The site on this kinesin light chain from Didymellaceae posed a problem of mixed chemistry. Its helices presented leucine, methionine and aromatic side chains among amides and charged groups, so a binder had to cover nonpolar surface without leaving polar groups buried and unpaired.

The target sequence was: MVMGSKHVDTLTSMSNLALALQHQGKYKRAERLSQQSLDGFRETLGKQHPSTLTSMYNLAVVLQCQGRYEKSEELYRQSLRGKAEEIGWNHPSTLMGIDGLASVLQCQGKRAESEQLYRQFEK

The starting 79-residue minibinder was: SNSKEELYKEIIEILQEIIEELQIELAKVRRKRFLLESENDGGDSEAEEEIEELEEEEEKIREEIKIYAQFTYDTLKKL

Every structure and binding outcome here came from computation rather than experiment. The binder's first helix ran mainly along target residues Pro92 to Phe121, and its second along Asn16 to Gln24. Each design was made from the best one so far, called the reference, which was initially the starting binder. Mutated residues belonged to the binder, and the residues they contacted to the target.

Arg30His/Thr72His replaced an arginine that formed a salt bridge with Asp99 and a hydrogen bond to Ser103, and a threonine that grazed Asn16. The resulting sequence was predicted to bind far more loosely than the reference. No reliable complex emerged, possibly because histidine, shorter and mostly neutral, could not replace the arginine's charge pairing.

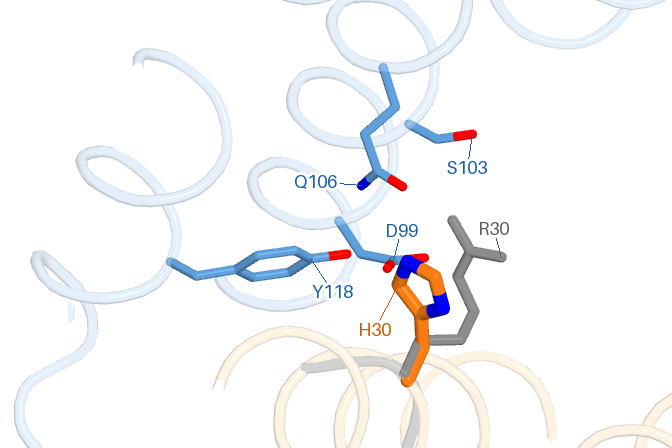
Arg30His is overlaid on the reference pose, with the old side chain gray, the new one orange, and target Asp99, Ser103, Gln106 and Tyr118 blue. Here and below, any dashes link polar atoms that lie close in one sampled model; only those that persist from model to model count as bonds in the text.

In Gln23Lys/Arg31Gln/Tyr73Phe, the original glutamine lay against Met96, the arginine packed against Tyr118 and Phe121 and hydrogen-bonded to their backbone, and the tyrosine covered Leu17, Ala20, Leu21 and Gln24. Given these mutations, the model expected greatly diminished binding. It could not place the binder with confidence. Losing the arginine's reach may have contributed, although no mutation was isolated.

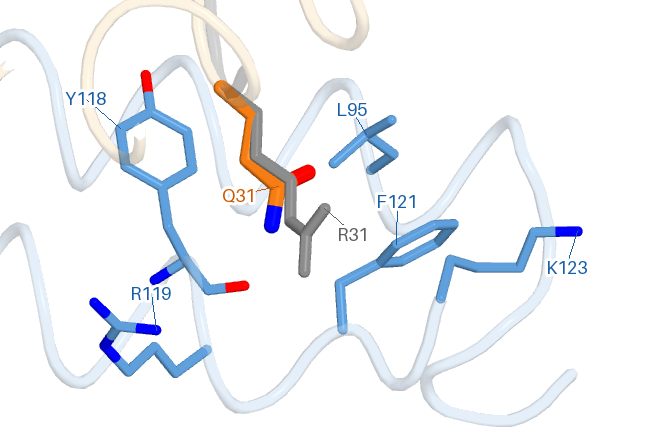
Arg31Gln is overlaid on the reference pose near target Leu95, Tyr118 and Phe121.

Leu35Glu/Glu37Tyr altered a leucine resting on Tyr118 and Arg119 and a glutamate paired with Arg111. Afterwards, the binder's predicted hold was much looser than the reference's. Its position was uncertain, but putting charge at a packing position while removing a salt bridge was a plausible cause.

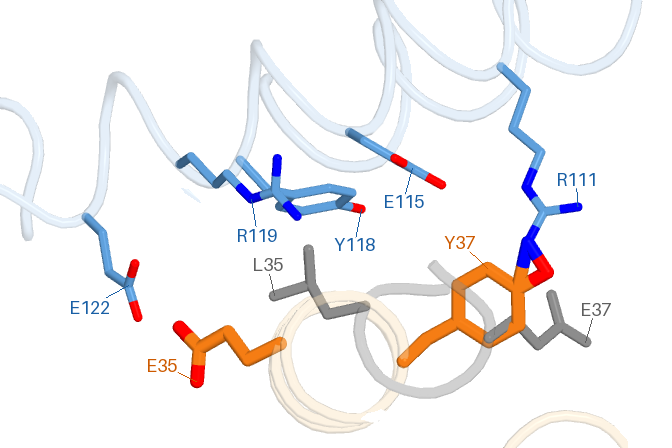
Leu35Glu/Glu37Tyr is shown with target Arg111, Glu115, Tyr118 and Arg119.

Gln23Asn/Arg30Tyr/Leu76Gln changed the glutamine on Met96, the arginine linking Asp99 and Ser103, and a leucine against Asn16 and Leu17. The computed effect was to weaken binding severely, leaving no dependable pose. Tyrosine could not form the salt bridge, and a polar glutamine may have suited target Leu17 poorly.

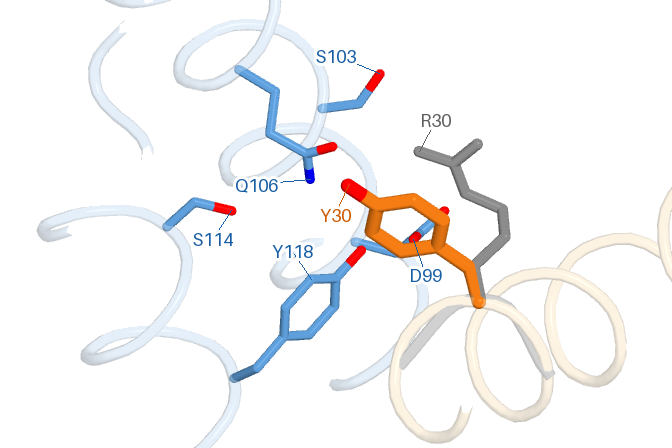
Arg30Tyr is superimposed on the reference pose beside target Asp99, Ser103 and Gln106.

Through Arg31Ala/Leu35Met/Leu76Asn, the binder was modified at the arginine on Tyr118 and Phe121, the leucine on Tyr118 and Arg119, and the leucine on Asn16 and Leu17. Its predicted affinity fell sharply, and no clear binding mode remained. Alanine could not make the arginine's side-chain hydrogen bonds, which was probably part of the cost.

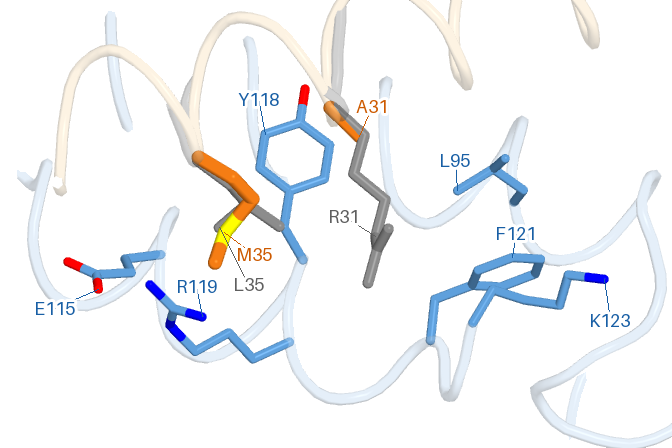
Arg31Ala/Leu35Met is overlaid on the reference pose near target Tyr118, Arg119 and Phe121.

Ile24Arg/Tyr73His exchanged an isoleucine seated on Pro92 and Met96 and the tyrosine spanning Leu17, Ala20, Leu21 and Gln24. This sequence bound much more loosely in the prediction, with no trustworthy placement. Both mutations brought more polar side chains to largely nonpolar patches, so either might have disrupted packing.

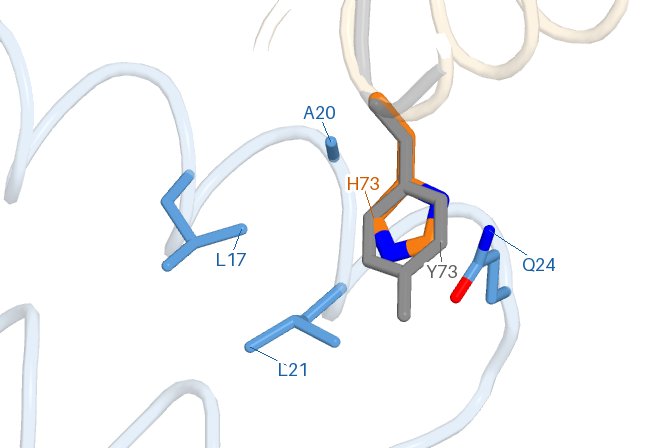
Tyr73His is superimposed on the reference pose with target Leu17, Ala20, Leu21 and Gln24.

Ser38Val/Ala69Phe enlarged a first-helix serine that only brushed Arg111 and Glu115 and a second-helix alanine against His23. Given this pair, the model expected improved binding, and the design became the reference. Val38 packed against Glu115, and Phe69 reached Leu19 as well as His23. Added nonpolar contact at one or both positions apparently outweighed the loss of binder Ile65's packing on His23 and binder Gln70's hydrogen bond to Gln24.

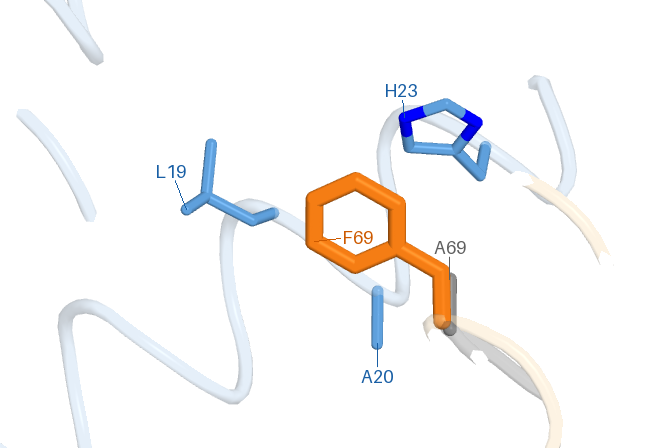
Ala69Phe is shown with target Leu19, Ala20 and His23.

Arg31Lys/Glu39Gln/Leu76Val replaced the arginine bonded to the backbone of Tyr118 and Phe121, a glutamate paired with Arg119, and the leucine on Asn16 and Leu17. After these mutations, the modelled binder held on far more loosely than the new reference. Lys31 lay against Tyr118 and Glu122 without the backbone bonds, Gln39 hardly reached Arg119, and Val76 only skimmed Ser13 and Asn16. Binder Tyr73 also lost contact with Gln24. Each substitution, though conservative, seemed to sacrifice something specific: hydrogen-bond geometry, charge or reach.

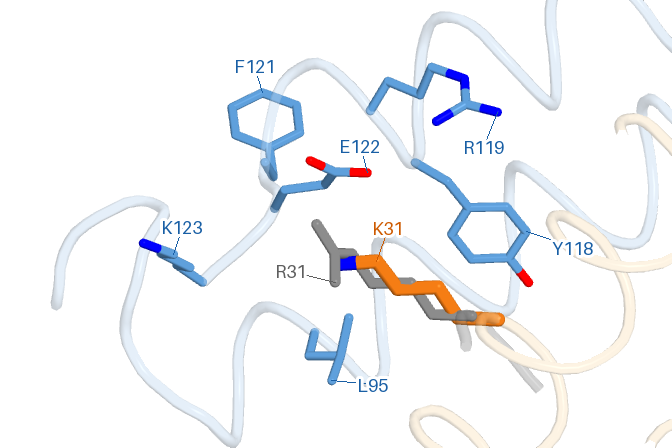
Arg31Lys is shown near target Tyr118, Phe121 and Glu122.

Arg30Trp/Leu35Gln removed the arginine that engaged Asp99 and Ser103 and the leucine against Tyr118 and Arg119. What this did to predicted binding was weaken it greatly. The complex was too uncertain to interpret, but tryptophan's bulk was probably no substitute for a positive charge, and glutamine offered less nonpolar surface than leucine.

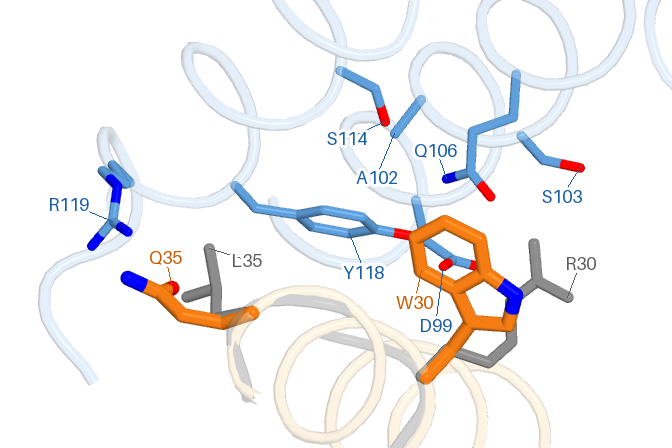
Arg30Trp/Leu35Gln is overlaid on the reference pose with target Asp99, Ser103, Tyr118 and Arg119.

Through Ala27Ile/Ile65Tyr, the binder gained bulk at an alanine against Leu95 and Asp99 and an isoleucine in light contact with His23. Its computed affinity fell steeply. Ile27 met Met96 and Asp99, Tyr65 packed against His23, and binder Leu76 gained Ser13. However, binder Ile24, Lys28 and Arg30 lost their packing on Met96, Leu95 and Asp99, respectively. These losses surrounded position 27, suggesting that the branched side chain pushed its neighbours off the target.

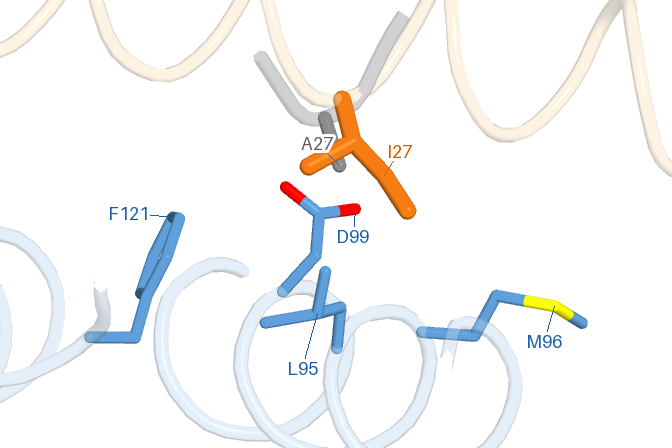
Ala27Ile is shown among target Leu95, Met96, Asp99 and Phe121.

Lys28Arg/Phe69Val/Thr72Met changed the lysine on Leu95, the phenylalanine on Leu19 and His23, and the threonine at the edge of Asn16. The sequence containing them was predicted to bind more tightly and became the reference, retaining Val38. Arg28 kept the Leu95 contact, Val69 touched Ala20 along with Leu19 and His23, and Met72 packed against Asn16, to which binder Gln16 gained a hydrogen bond. A closer fit along this target helix may have explained the gain, though no single mutation could be credited.

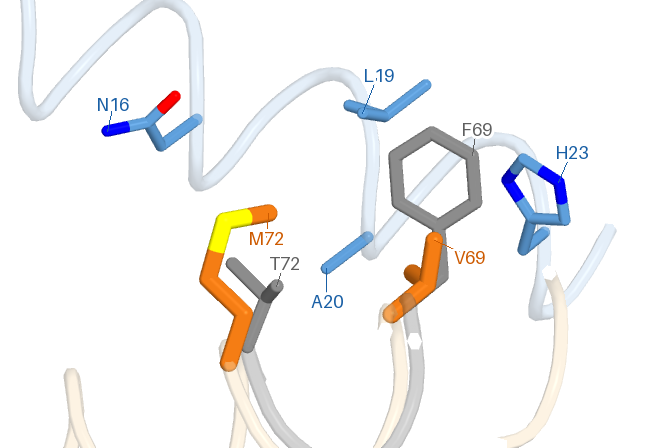
Phe69Val/Thr72Met is shown with target Asn16, Leu19, Ala20 and His23.

Ala27Lys/Phe34Lys/Leu35Asn replaced the alanine on Leu95 and Asp99, a phenylalanine nestled among Gln106, Arg111, Ser114, Glu115 and Tyr118, and the leucine on Tyr118 and Arg119. Given these mutations, expected binding was greatly diminished, and the binder had no settled placement. Turning so much of the first helix's nonpolar face polar probably undermined its packing.

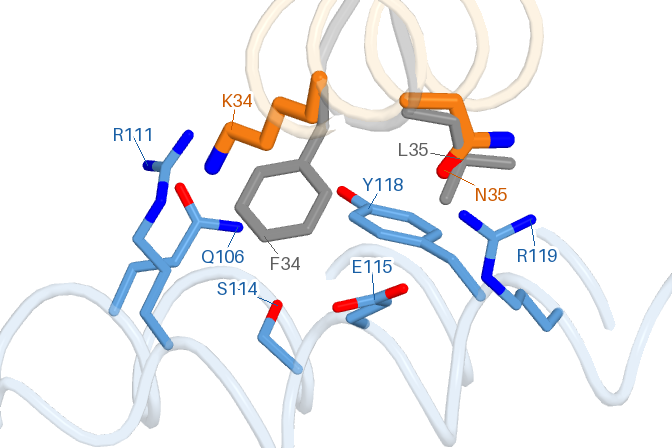
Phe34Lys/Leu35Asn is superimposed on the reference pose near target Gln106, Arg111, Glu115, Tyr118 and Arg119.

Gln16Glu/Glu63Gly altered the glutamine hydrogen-bonded to target Asn16 and a glutamate with no lasting target contact. Afterwards, the binder was predicted to hold on about as tightly as the reference, which stayed unchanged. Glu16 preserved both the packing and the hydrogen bond, perhaps because either side chain could accept a bond from asparagine. Gly63 remained out of steady contact.

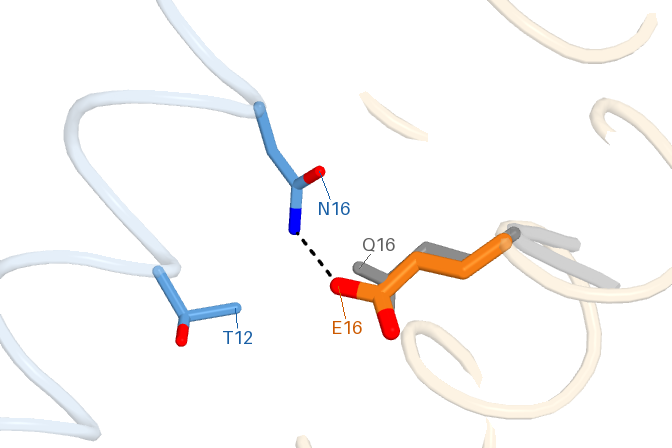
Gln16Glu is shown beside target Thr12 and Asn16.

Glu20Asp/Val69Lys shortened a glutamate that skirted Ser93 and Met96 and replaced the valine on Leu19, Ala20 and His23. The modelled effect was to weaken binding drastically. No credible pose was found, but alanine, phenylalanine and valine had all been accommodated at position 69, making lysine's charge a likely problem.

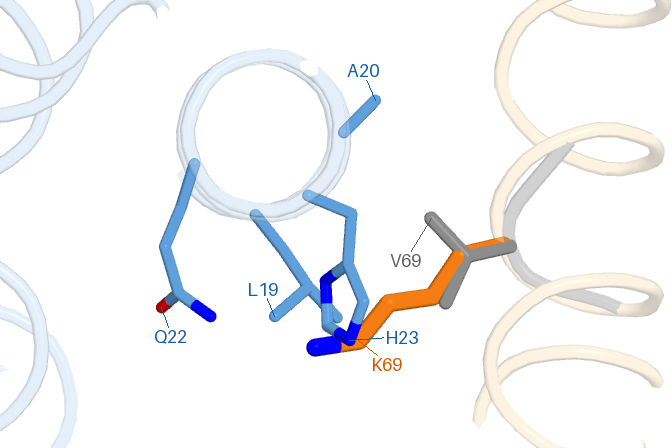
Val69Lys is overlaid on the reference pose with target Leu19, Ala20, Gln22 and His23.

Through Arg30Tyr/Phe34Gln, the binder was modified at the arginine bridging Asp99 and Ser103 and the ring set between Gln106, Tyr118 and their neighbours. Its predicted affinity dropped far below the reference's, and its placement was unresolved. Loss of the salt bridge, the ring's broad packing, or both could have been responsible.

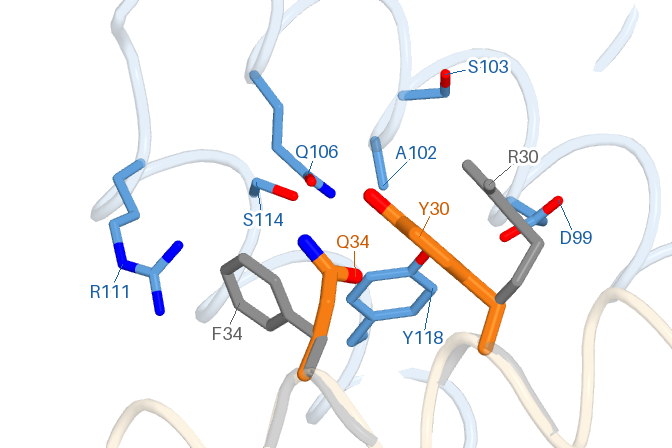
Arg30Tyr/Phe34Gln is superimposed on the reference pose near target Asp99, Ser103, Gln106, Arg111 and Tyr118.

Glu20Gln/Ala27Gly/Tyr73Arg changed the glutamate near Ser93 and Met96, the alanine on Leu95 and Asp99, and the tyrosine now resting on Leu17 and Ala20. This sequence was computed to bind far more loosely, without a reliable complex. Arginine may have been ill suited to that nonpolar patch, while glycine removed a packing methyl group and could have destabilized the helix.

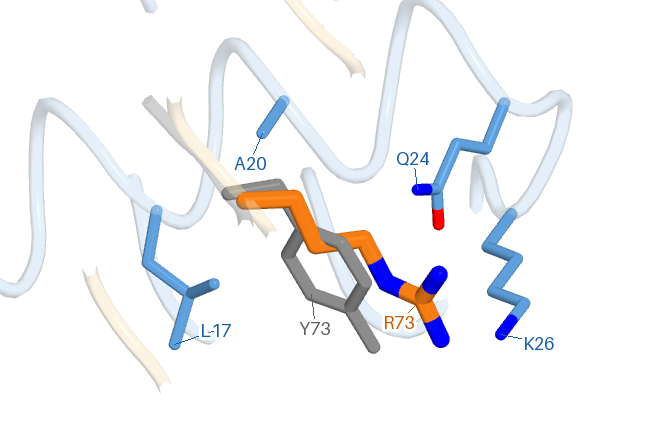
Tyr73Arg is shown with target Leu17, Ala20, Gln24 and Lys26.

The best design overall, predicted to bind more tightly than the start, carried Lys28Arg/Ser38Val/Ala69Val/Thr72Met: SNSKEELYKEIIEILQEIIEELQIELARVRRKRFLLEVENDGGDSEAEEEIEELEEEEEKIREEIKIYVQFMYDTLKKL

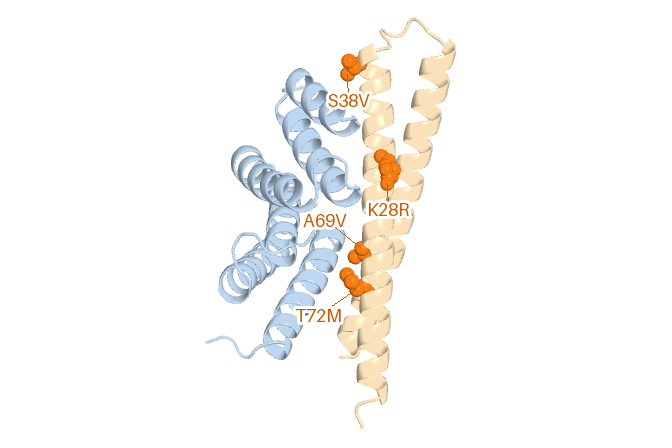
The final complex is shown with the target pale blue, the binder pale orange, and the Lys28Arg/Ser38Val/Ala69Val/Thr72Met side chains as orange spheres.

On the binder's first helix, the predictions favored Arg30 for target Asp99 and Ser103, Arg31 for the Tyr118 backbone, a small alanine at 27, and hydrophobic Ile24, Phe34 and Leu35. Binder Glu37 and Glu39 complemented target Arg111 and Arg119, while Arg28 and Val38 contributed packing. Position 16 accepted glutamine or glutamate. On the second helix, they favored a nonpolar residue at 69, with Met72, Tyr73 and Leu76 helping to cover the target from Asn16 to His23.

They disfavored designs that replaced Arg30 or Arg31, changed the size of residue 27, or put charged or more polar side chains at 24, 34, 35, 69, 73 or 76. Because mutations always came in groups, each of these positional preferences remained an inference.